Designing a nanobody against a helical face of a tetratricopeptide repeat protein

A helical surface that mixes exposed leucine and isoleucine with charged and polar residues poses a chemical problem. A partner cannot cover the nonpolar side chains without also drawing water away from their neighbours, and that loss has to be repaid. The target here, a tetratricopeptide repeat protein from Candidatus Microthrix sp., presents such a surface to a nanobody of 120 residues.

The target sequence, possibly one domain of the protein, is: TPDAVRAHSVSLNKIGDVYRAQGDWTQAEAAYQSSLNIRERLAEQLGTPEALRDHSISLNKLSELQDLVEPGS

The starting binder is: EVQLVESGGGLVQAGGSLRLSCAASGFSIIRSFPTWYRQAPGKEREWVAAIDIVGTTYYADSVKGRFTISRDNSKNTVYLQMNSLKPEDTAVYYCNVDDLGYGDYPPEYWGQGTQVTVSS

Computed backbone of the complex, before any changes:
């Protein structure tokens, strides 16, 4: 169901947060990218503001990670 | 203290234009998800427009081609440009700006609303 698919994307963001806290940027990026891919499909399917917000949350996770890897770029 | 203040509403004739502003204070909109909603009397609040952190914009079908959401990060302000207004656009317009720094559970910040009235 869409709720179960969304829950999976939330778990991936949490996994990414753990790797980020450990300094494992590669694994953090992989987890956030997987969450983003799920949310992109959900946003296309549902078109709801909630799905669009979730999509933007995952975009932000990757953007924040990029700032940590290459600050000031 | 976090505040969102909508402005720019008013009375306008059909076919006219208005620009709504949503000025944020107490947090930065740079890593946020701004959304506009509207609520007409006796109806449920409906989504109107959203803009994501990379600048992609999304619109409800009823406003596509007429409304444009935008933001100015230097002014910490979100905008809704409303062109070709119709009486059906009459509503109180609300901005909602989620701070994405909170991850999947952002606190919800809402403005007080600004009235838009479109006369025929």

Every structure and binding outcome here comes from computation rather than experiment. Each candidate is made from, and compared with, the incumbent, meaning the best design so far. Mutations are always in the binder and carry forward only when their candidate becomes the incumbent.

(1) L100K alters a CDR3 leucine that rests against target S56, I57 and N60. Against the target, the L100K form is predicted to perform far worse than the incumbent. No reliable binding geometry emerges, plausibly because a charged amine is costly to bury beside target I57.

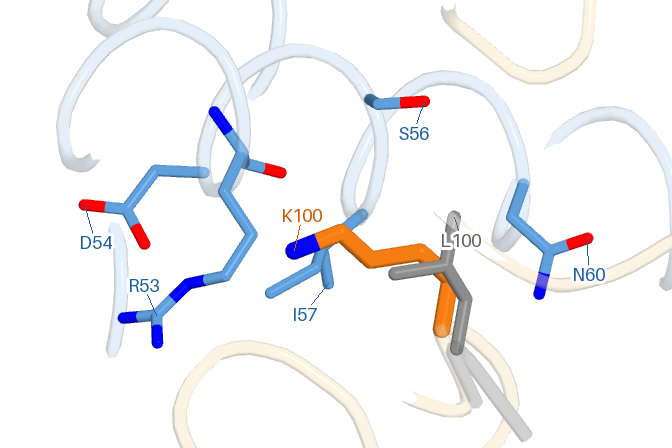
L100K laid onto the earlier pose, with the old side chain gray, the new one orange and target residues, including S56, I57 and N60, blue. Only one of the repeated predictions is pictured each time, with dashes for its possible hydrogen bonds; the text goes by what most predictions agree on, which may be fewer bonds.

(2) F33L replaces a CDR1 ring lying against target L52, R53 and S56. Computationally, the binder carrying F33L binds unfavorably compared with the incumbent. Its placement is uncertain; leucine keeps the nonpolar character but may lack the breadth to span this patch.

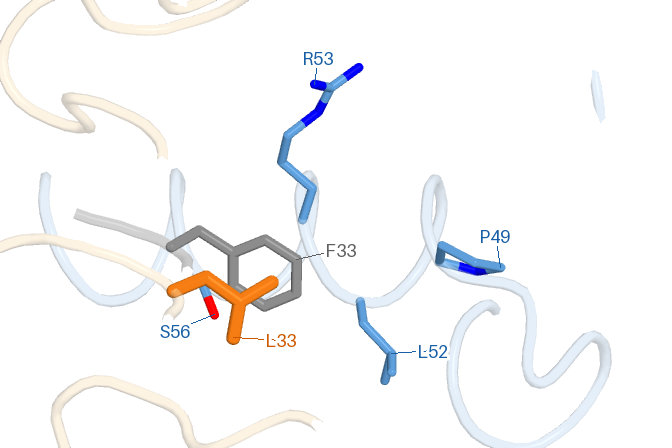
F33L beside target P49, L52, R53 and S56.

(3) D104S changes a CDR3 aspartate that touches target V10, hydrogen-bonds to N13 and forms a salt bridge with R39, while lying near the target's similarly charged D54. Calculations indicate that D104S strongly disfavors complex formation. No dependable pose results, suggesting that the aspartate's polar partnerships outweigh any repulsion.

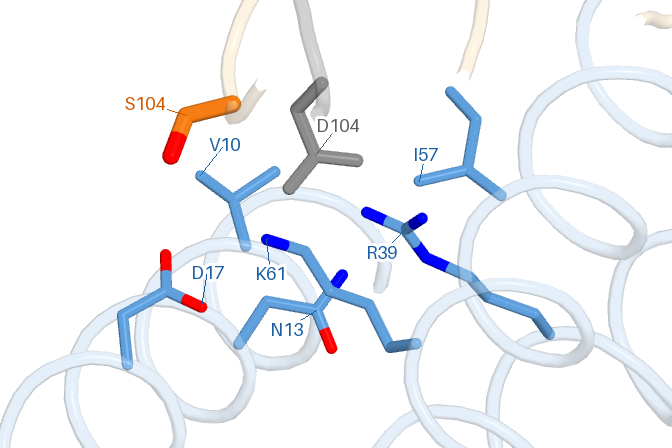
D104S laid onto the earlier pose, near target V10, N13 and R39.

(4) I53T alters a CDR2 residue that meets target L59 and N60 and hydrogen-bonds through its backbone to S56. Modelling suggests that I53T, versus the incumbent, loosens binding. The new contacts cannot be assigned with confidence, but the smaller, more polar threonine probably covers target L59 less well.

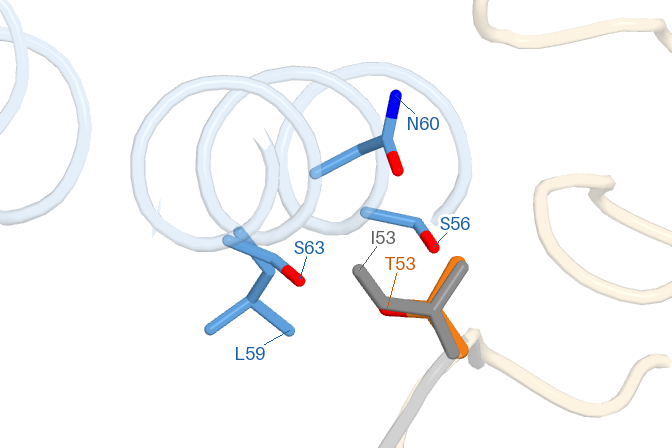
I53T beside target S56, L59, N60 and S63.

(5) D98N neutralizes a CDR3 aspartate that both packs against target R53 and forms a salt bridge with it. If D98N is made, the binder is expected to bind better, and this candidate becomes the incumbent. The asparagine retains the packing without the salt bridge, and binder P106 gains contact with target I57. An amide may be cheaper to desolvate here, or may let the loop settle more closely.

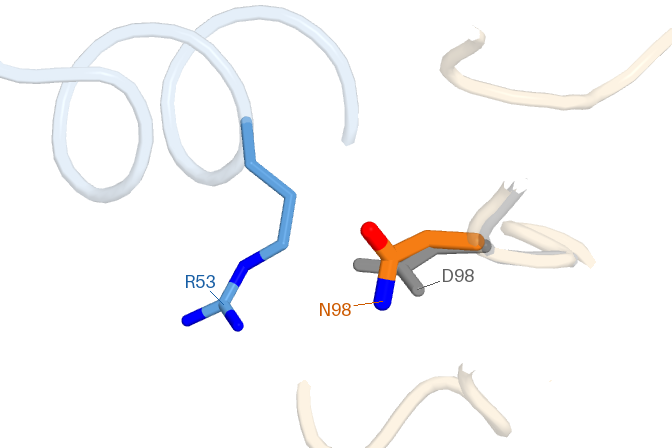
D98N beside target R53.

(6) P106V exchanges the CDR3 proline that now touches target I57. The predicted direction for binding is downward. Valine touches the same residue, so the contacts do not explain the loss, although proline's restraint on the backbone may matter in this version of the loop.

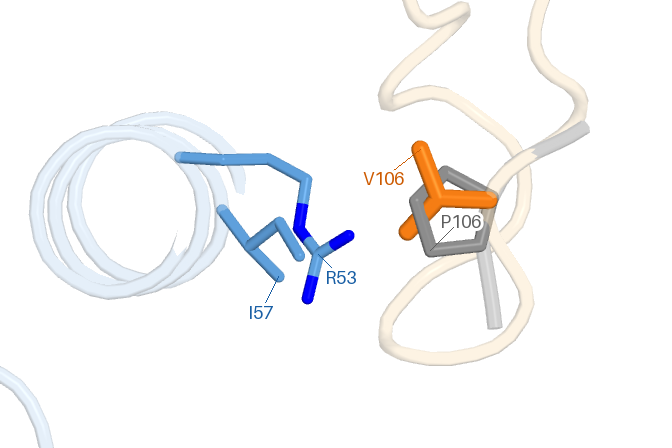
P106V beside target R53 and I57.

(7) Y58H substitutes a CDR2 tyrosine that leans on target L52. The Y58H form is predicted to perform on a par with the incumbent, which stays in place. Histidine keeps the contact, suggesting that a smaller ring suffices.

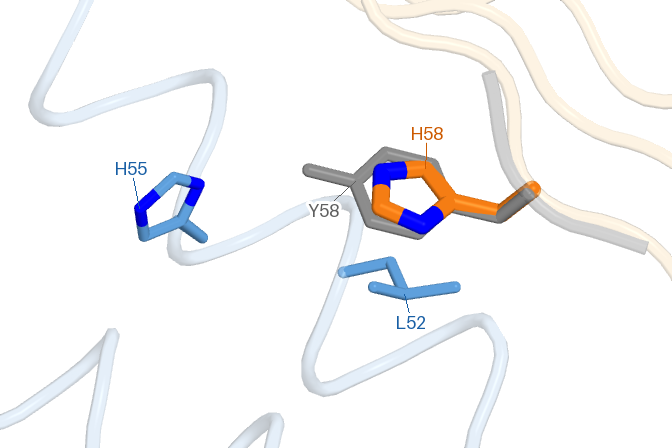
Y58H beside target L52 and H55.

(8) G103Y adds a side chain to a CDR3 glycine that only grazes target I57 and K61. Computationally, this candidate binds much less favorably than the incumbent. The tyrosine finds no lasting partner, binder D104 loses target V10 and N13, and binder R31 loses its packing against target N60. The loop probably needs glycine's small size or flexibility to position its neighbours.

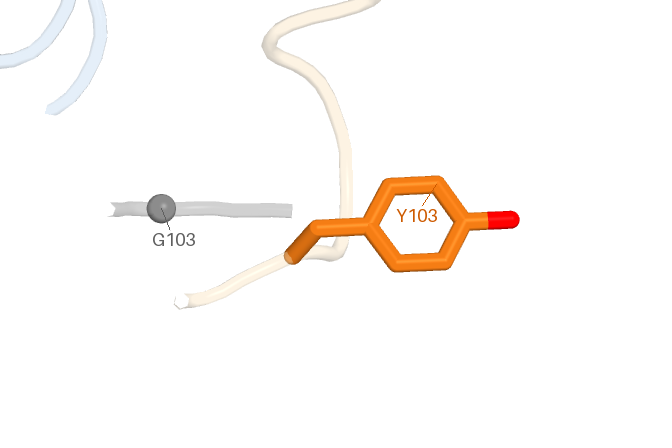
G103Y, with the old binder laid onto the new pose and no target residue close enough to draw.

(9) D52F replaces a CDR2 aspartate in contact with target L59. Calculations indicate that D52F heavily disfavors complex formation. The ring reaches target L52, H55, S56 and L59, but binder I53 loses its backbone hydrogen bond to target S56 and its packing against L59. The added bulk appears to make its contacts by displacing a neighbour.

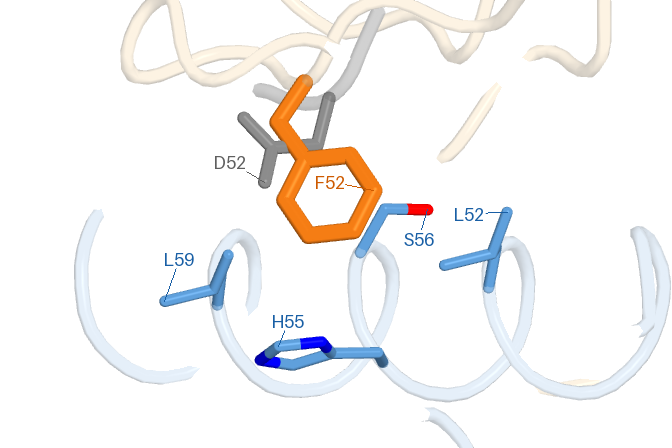
D52F beside target L52, H55, S56 and L59.

(10) P107V changes a CDR3 proline with no persistent target contact. The modelled complex suggests that P107V tightens binding, making D98N+P107V the incumbent. The valine also stays clear of the target, but binder P106 now reaches target R53, so the benefit is probably indirect, through the shape of the loop.

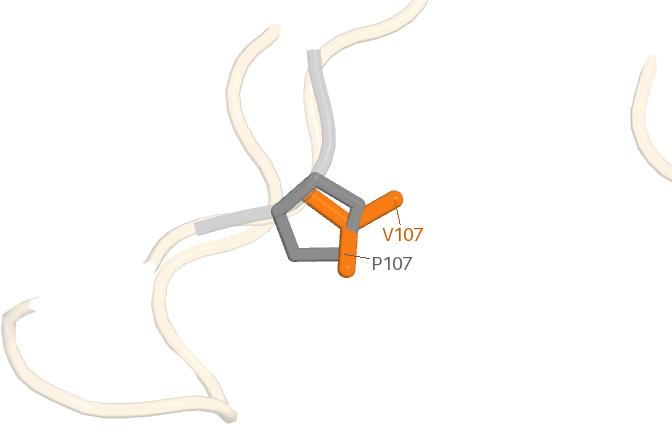
P107V, with no target residue close enough to draw.

(11) D52G+Y58H+P106V alters residues that touch, respectively, target L59, target L52, and target R53 and I57. If these mutations are made, the binder is expected to bind far worse. No trustworthy pose is found. Glycine might slacken CDR2, but the loss cannot be assigned to one mutation.

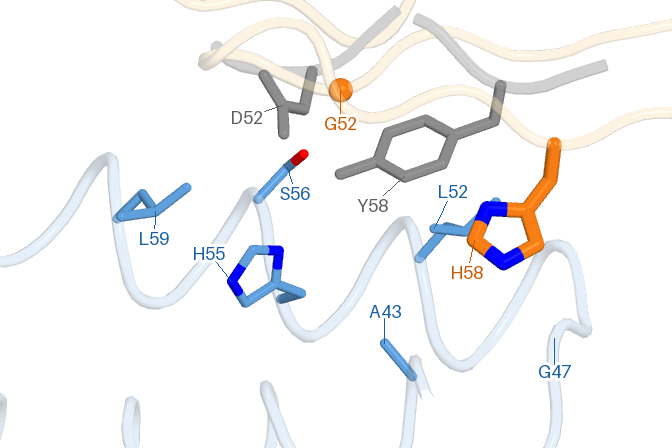
Y58H and D52G near target L52, H55, S56 and L59.

(12) P106V is made alone, with the proline now adjoining binder V107 and touching target R53 and I57. Predicted binding shows essentially no movement, and the incumbent stands. Valine keeps only the contact with target R53. The contrast with candidate 6 suggests that the cost of this mutation depends on the neighbouring residue.

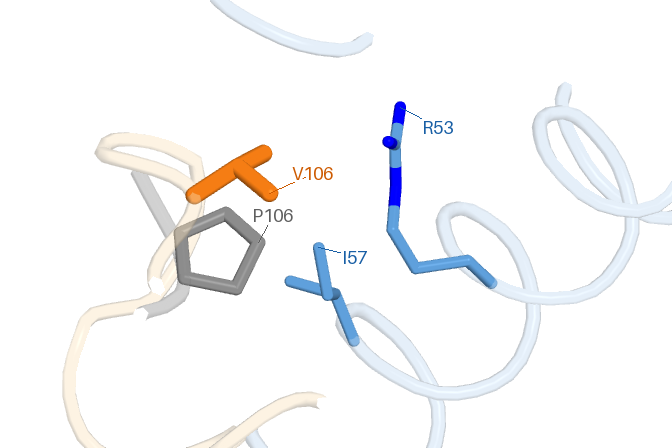
P106V near target R53 and I57.

(13) R31Y+D52F+L100K spans all three CDRs. Binder R31 hydrogen-bonds to target N60 and S63, touches E64 and pairs with D67; binder D52 meets target L59; and binder L100 covers target S56, I57 and N60, with a backbone hydrogen bond to the last. This form is predicted to perform far worse than the incumbent. It cannot be placed reliably, consistent with the earlier losses from D52F and L100K, and the share of R31Y is unknown.

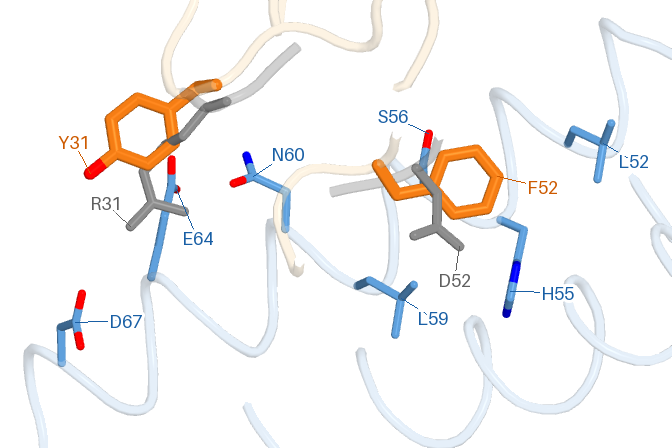
R31Y and D52F near target L52, L59, N60 and D67.

(14) L100F enlarges the leucine seated on target S56, I57 and N60. Computationally, the binder carrying L100F binds very unfavorably compared with the incumbent. The ring touches the same residues, but the backbone hydrogen bond to target N60 disappears, binder D104 moves away from target V10 and D54, and binder P106 leaves target R53. Phenylalanine seems too bulky for CDR3 to sit closely.

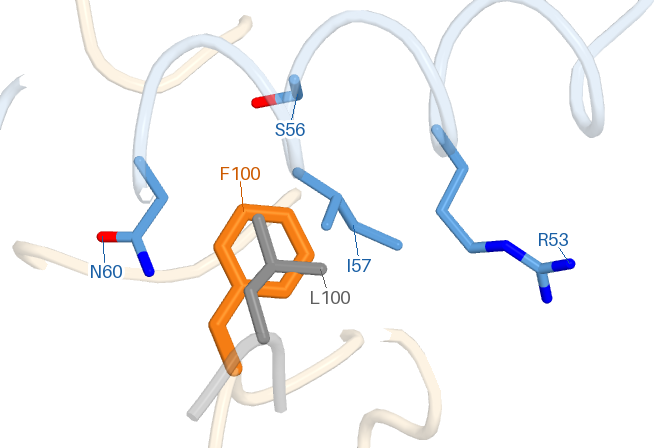
L100F beside target R53, S56, I57 and N60.

(15) N98E puts a negative charge where asparagine lies against target R53. Calculations indicate that N98E disfavors complex formation. Glutamate makes a salt bridge with that arginine but gives up the packing. Since both acids trail asparagine, close neutral contact appears more useful here than charge pairing.

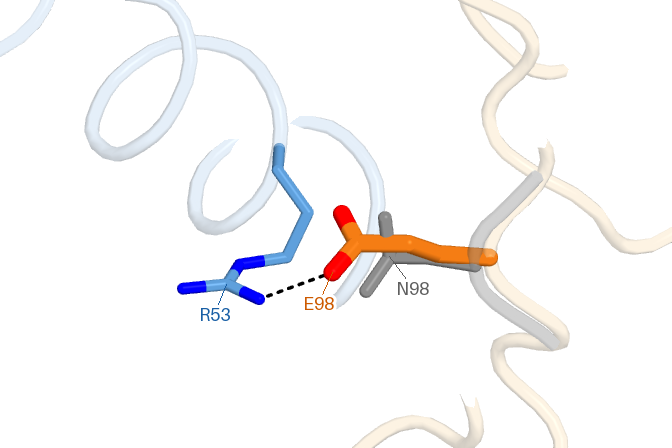
N98E beside target R53.

(16) R31F replaces the CDR1 arginine that engages target N60, S63, E64 and D67. The modelled complex suggests that R31F greatly loosens binding. Only packing against target N60 survives, and the likely reason for the loss is that a phenyl ring can supply neither the hydrogen bonds nor the salt bridge.

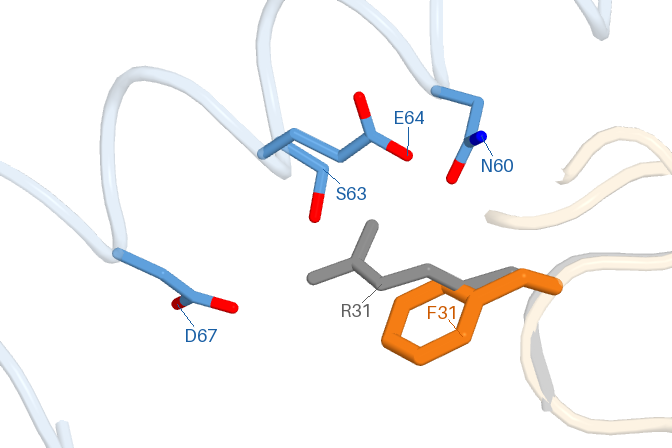
R31F beside target N60, S63, E64 and D67.

(17) F33H+I53N+D104V changes the ring on target L52, R53 and S56, the isoleucine on target S56, L59 and N60, and the aspartate at target V10, N13 and R39. With these mutations, the binder is expected to bind far worse. Its pose is unresolved. Making nonpolar positions polar and a charged one nonpolar probably mismatches the surface, though the effects cannot be separated.

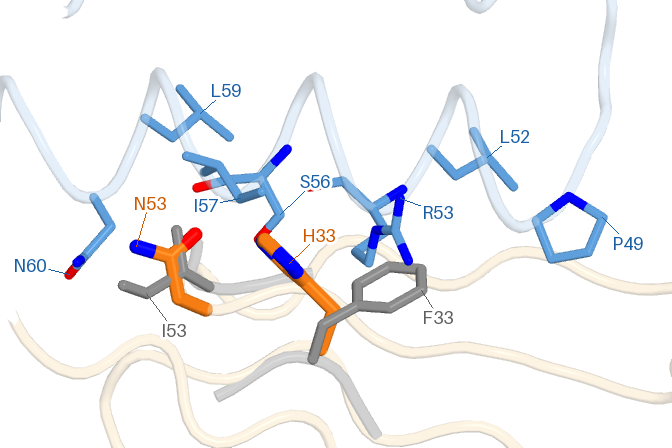
F33H and I53N laid onto the earlier pose, near target L52, R53, S56 and L59.

(18) Y58H+G101R+P106V alters the tyrosine on target L52, a CDR3 glycine that brushes target E64, and the proline on target R53 and I57. The predicted direction for binding is upward, and all three mutations pass into the incumbent. Histidine keeps target L52, valine keeps target R53, and arginine lightly touches target N60 and E64, while binder I53 loses its backbone hydrogen bond. Y58H and P106V have each been neutral at best, which points to G101R, perhaps through attraction to target E64, but no candidate isolates it.

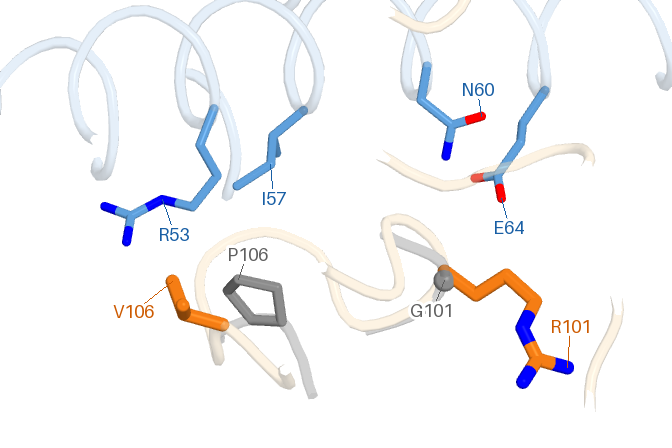
P106V and G101R near target R53, I57, N60 and E64.

(19) D52R+L100R+G103E replaces an aspartate now skimming target S56 and L59, the leucine on target S56, I57 and N60, and the glycine just within reach of target I57 and K61. This form is predicted to perform far worse than the incumbent. No credible complex emerges. Buried charge at binder position 100 and crowding at 103 would fit earlier results, but individual contributions are unknown.

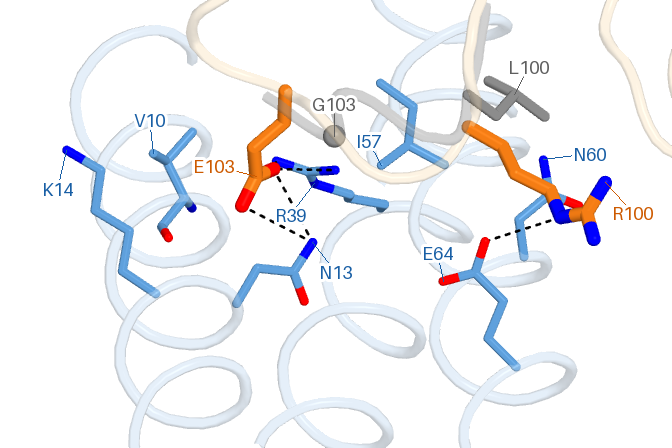
L100R and G103E near target N13, R39, I57 and N60.

The best design overall is candidate 18, which carries Y58H+D98N+G101R+P106V+P107V. It is predicted to bind far better than the starting nanobody, and its interface is modelled with confidence.

Its sequence is: EVQLVESGGGLVQAGGSLRLSCAASGFSIIRSFPTWYRQAPGKEREWVAAIDIVGTTHYADSVKGRFTISRDNSKNTVYLQMNSLKPEDTAVYYCNVNDLRYGDYVVEYWGQGTQVTVSS

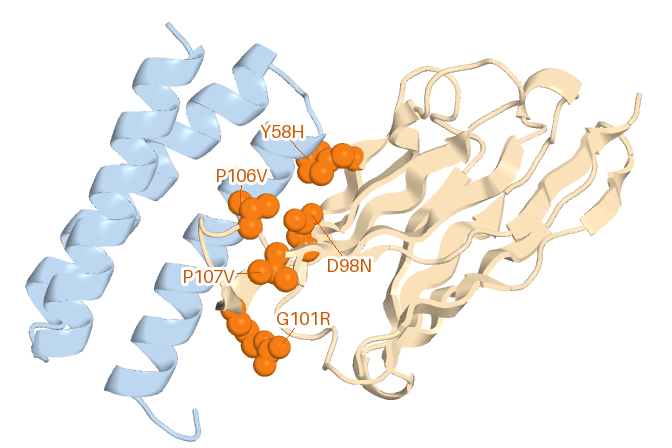
The final complex, with the target pale blue, the binder pale orange and side chains that differ from the start as orange spheres.

The predictions favor a closely fitted nonpolar centre. Binder F33 supplies a broad ring over target L52, R53 and S56, binder I53 a branched hydrocarbon against target L59, and binder L100 a medium aliphatic side chain over target S56, I57 and N60. Polar anchors flank this centre: an arginine at binder position 31 for target N60, S63 and D67, and an aspartate at 104 for target N13 and R39. The binder's framework W47, never varied, covers target P49 and L52, and either tyrosine or histidine serves at position 58.

Elsewhere in CDR3, the predictions favor neutral asparagine at 98, glycine at 103 and valine at 107, with arginine at 101 supported only alongside H58 and V106. They argue against charge or an aromatic ring at binder position 100, bulk at 52 or 103, smaller or more polar residues at 33 and 53, and removal of either charged anchor. An added contact or salt bridge is not enough for the models to prefer a mutation, particularly when it disturbs packing already in place.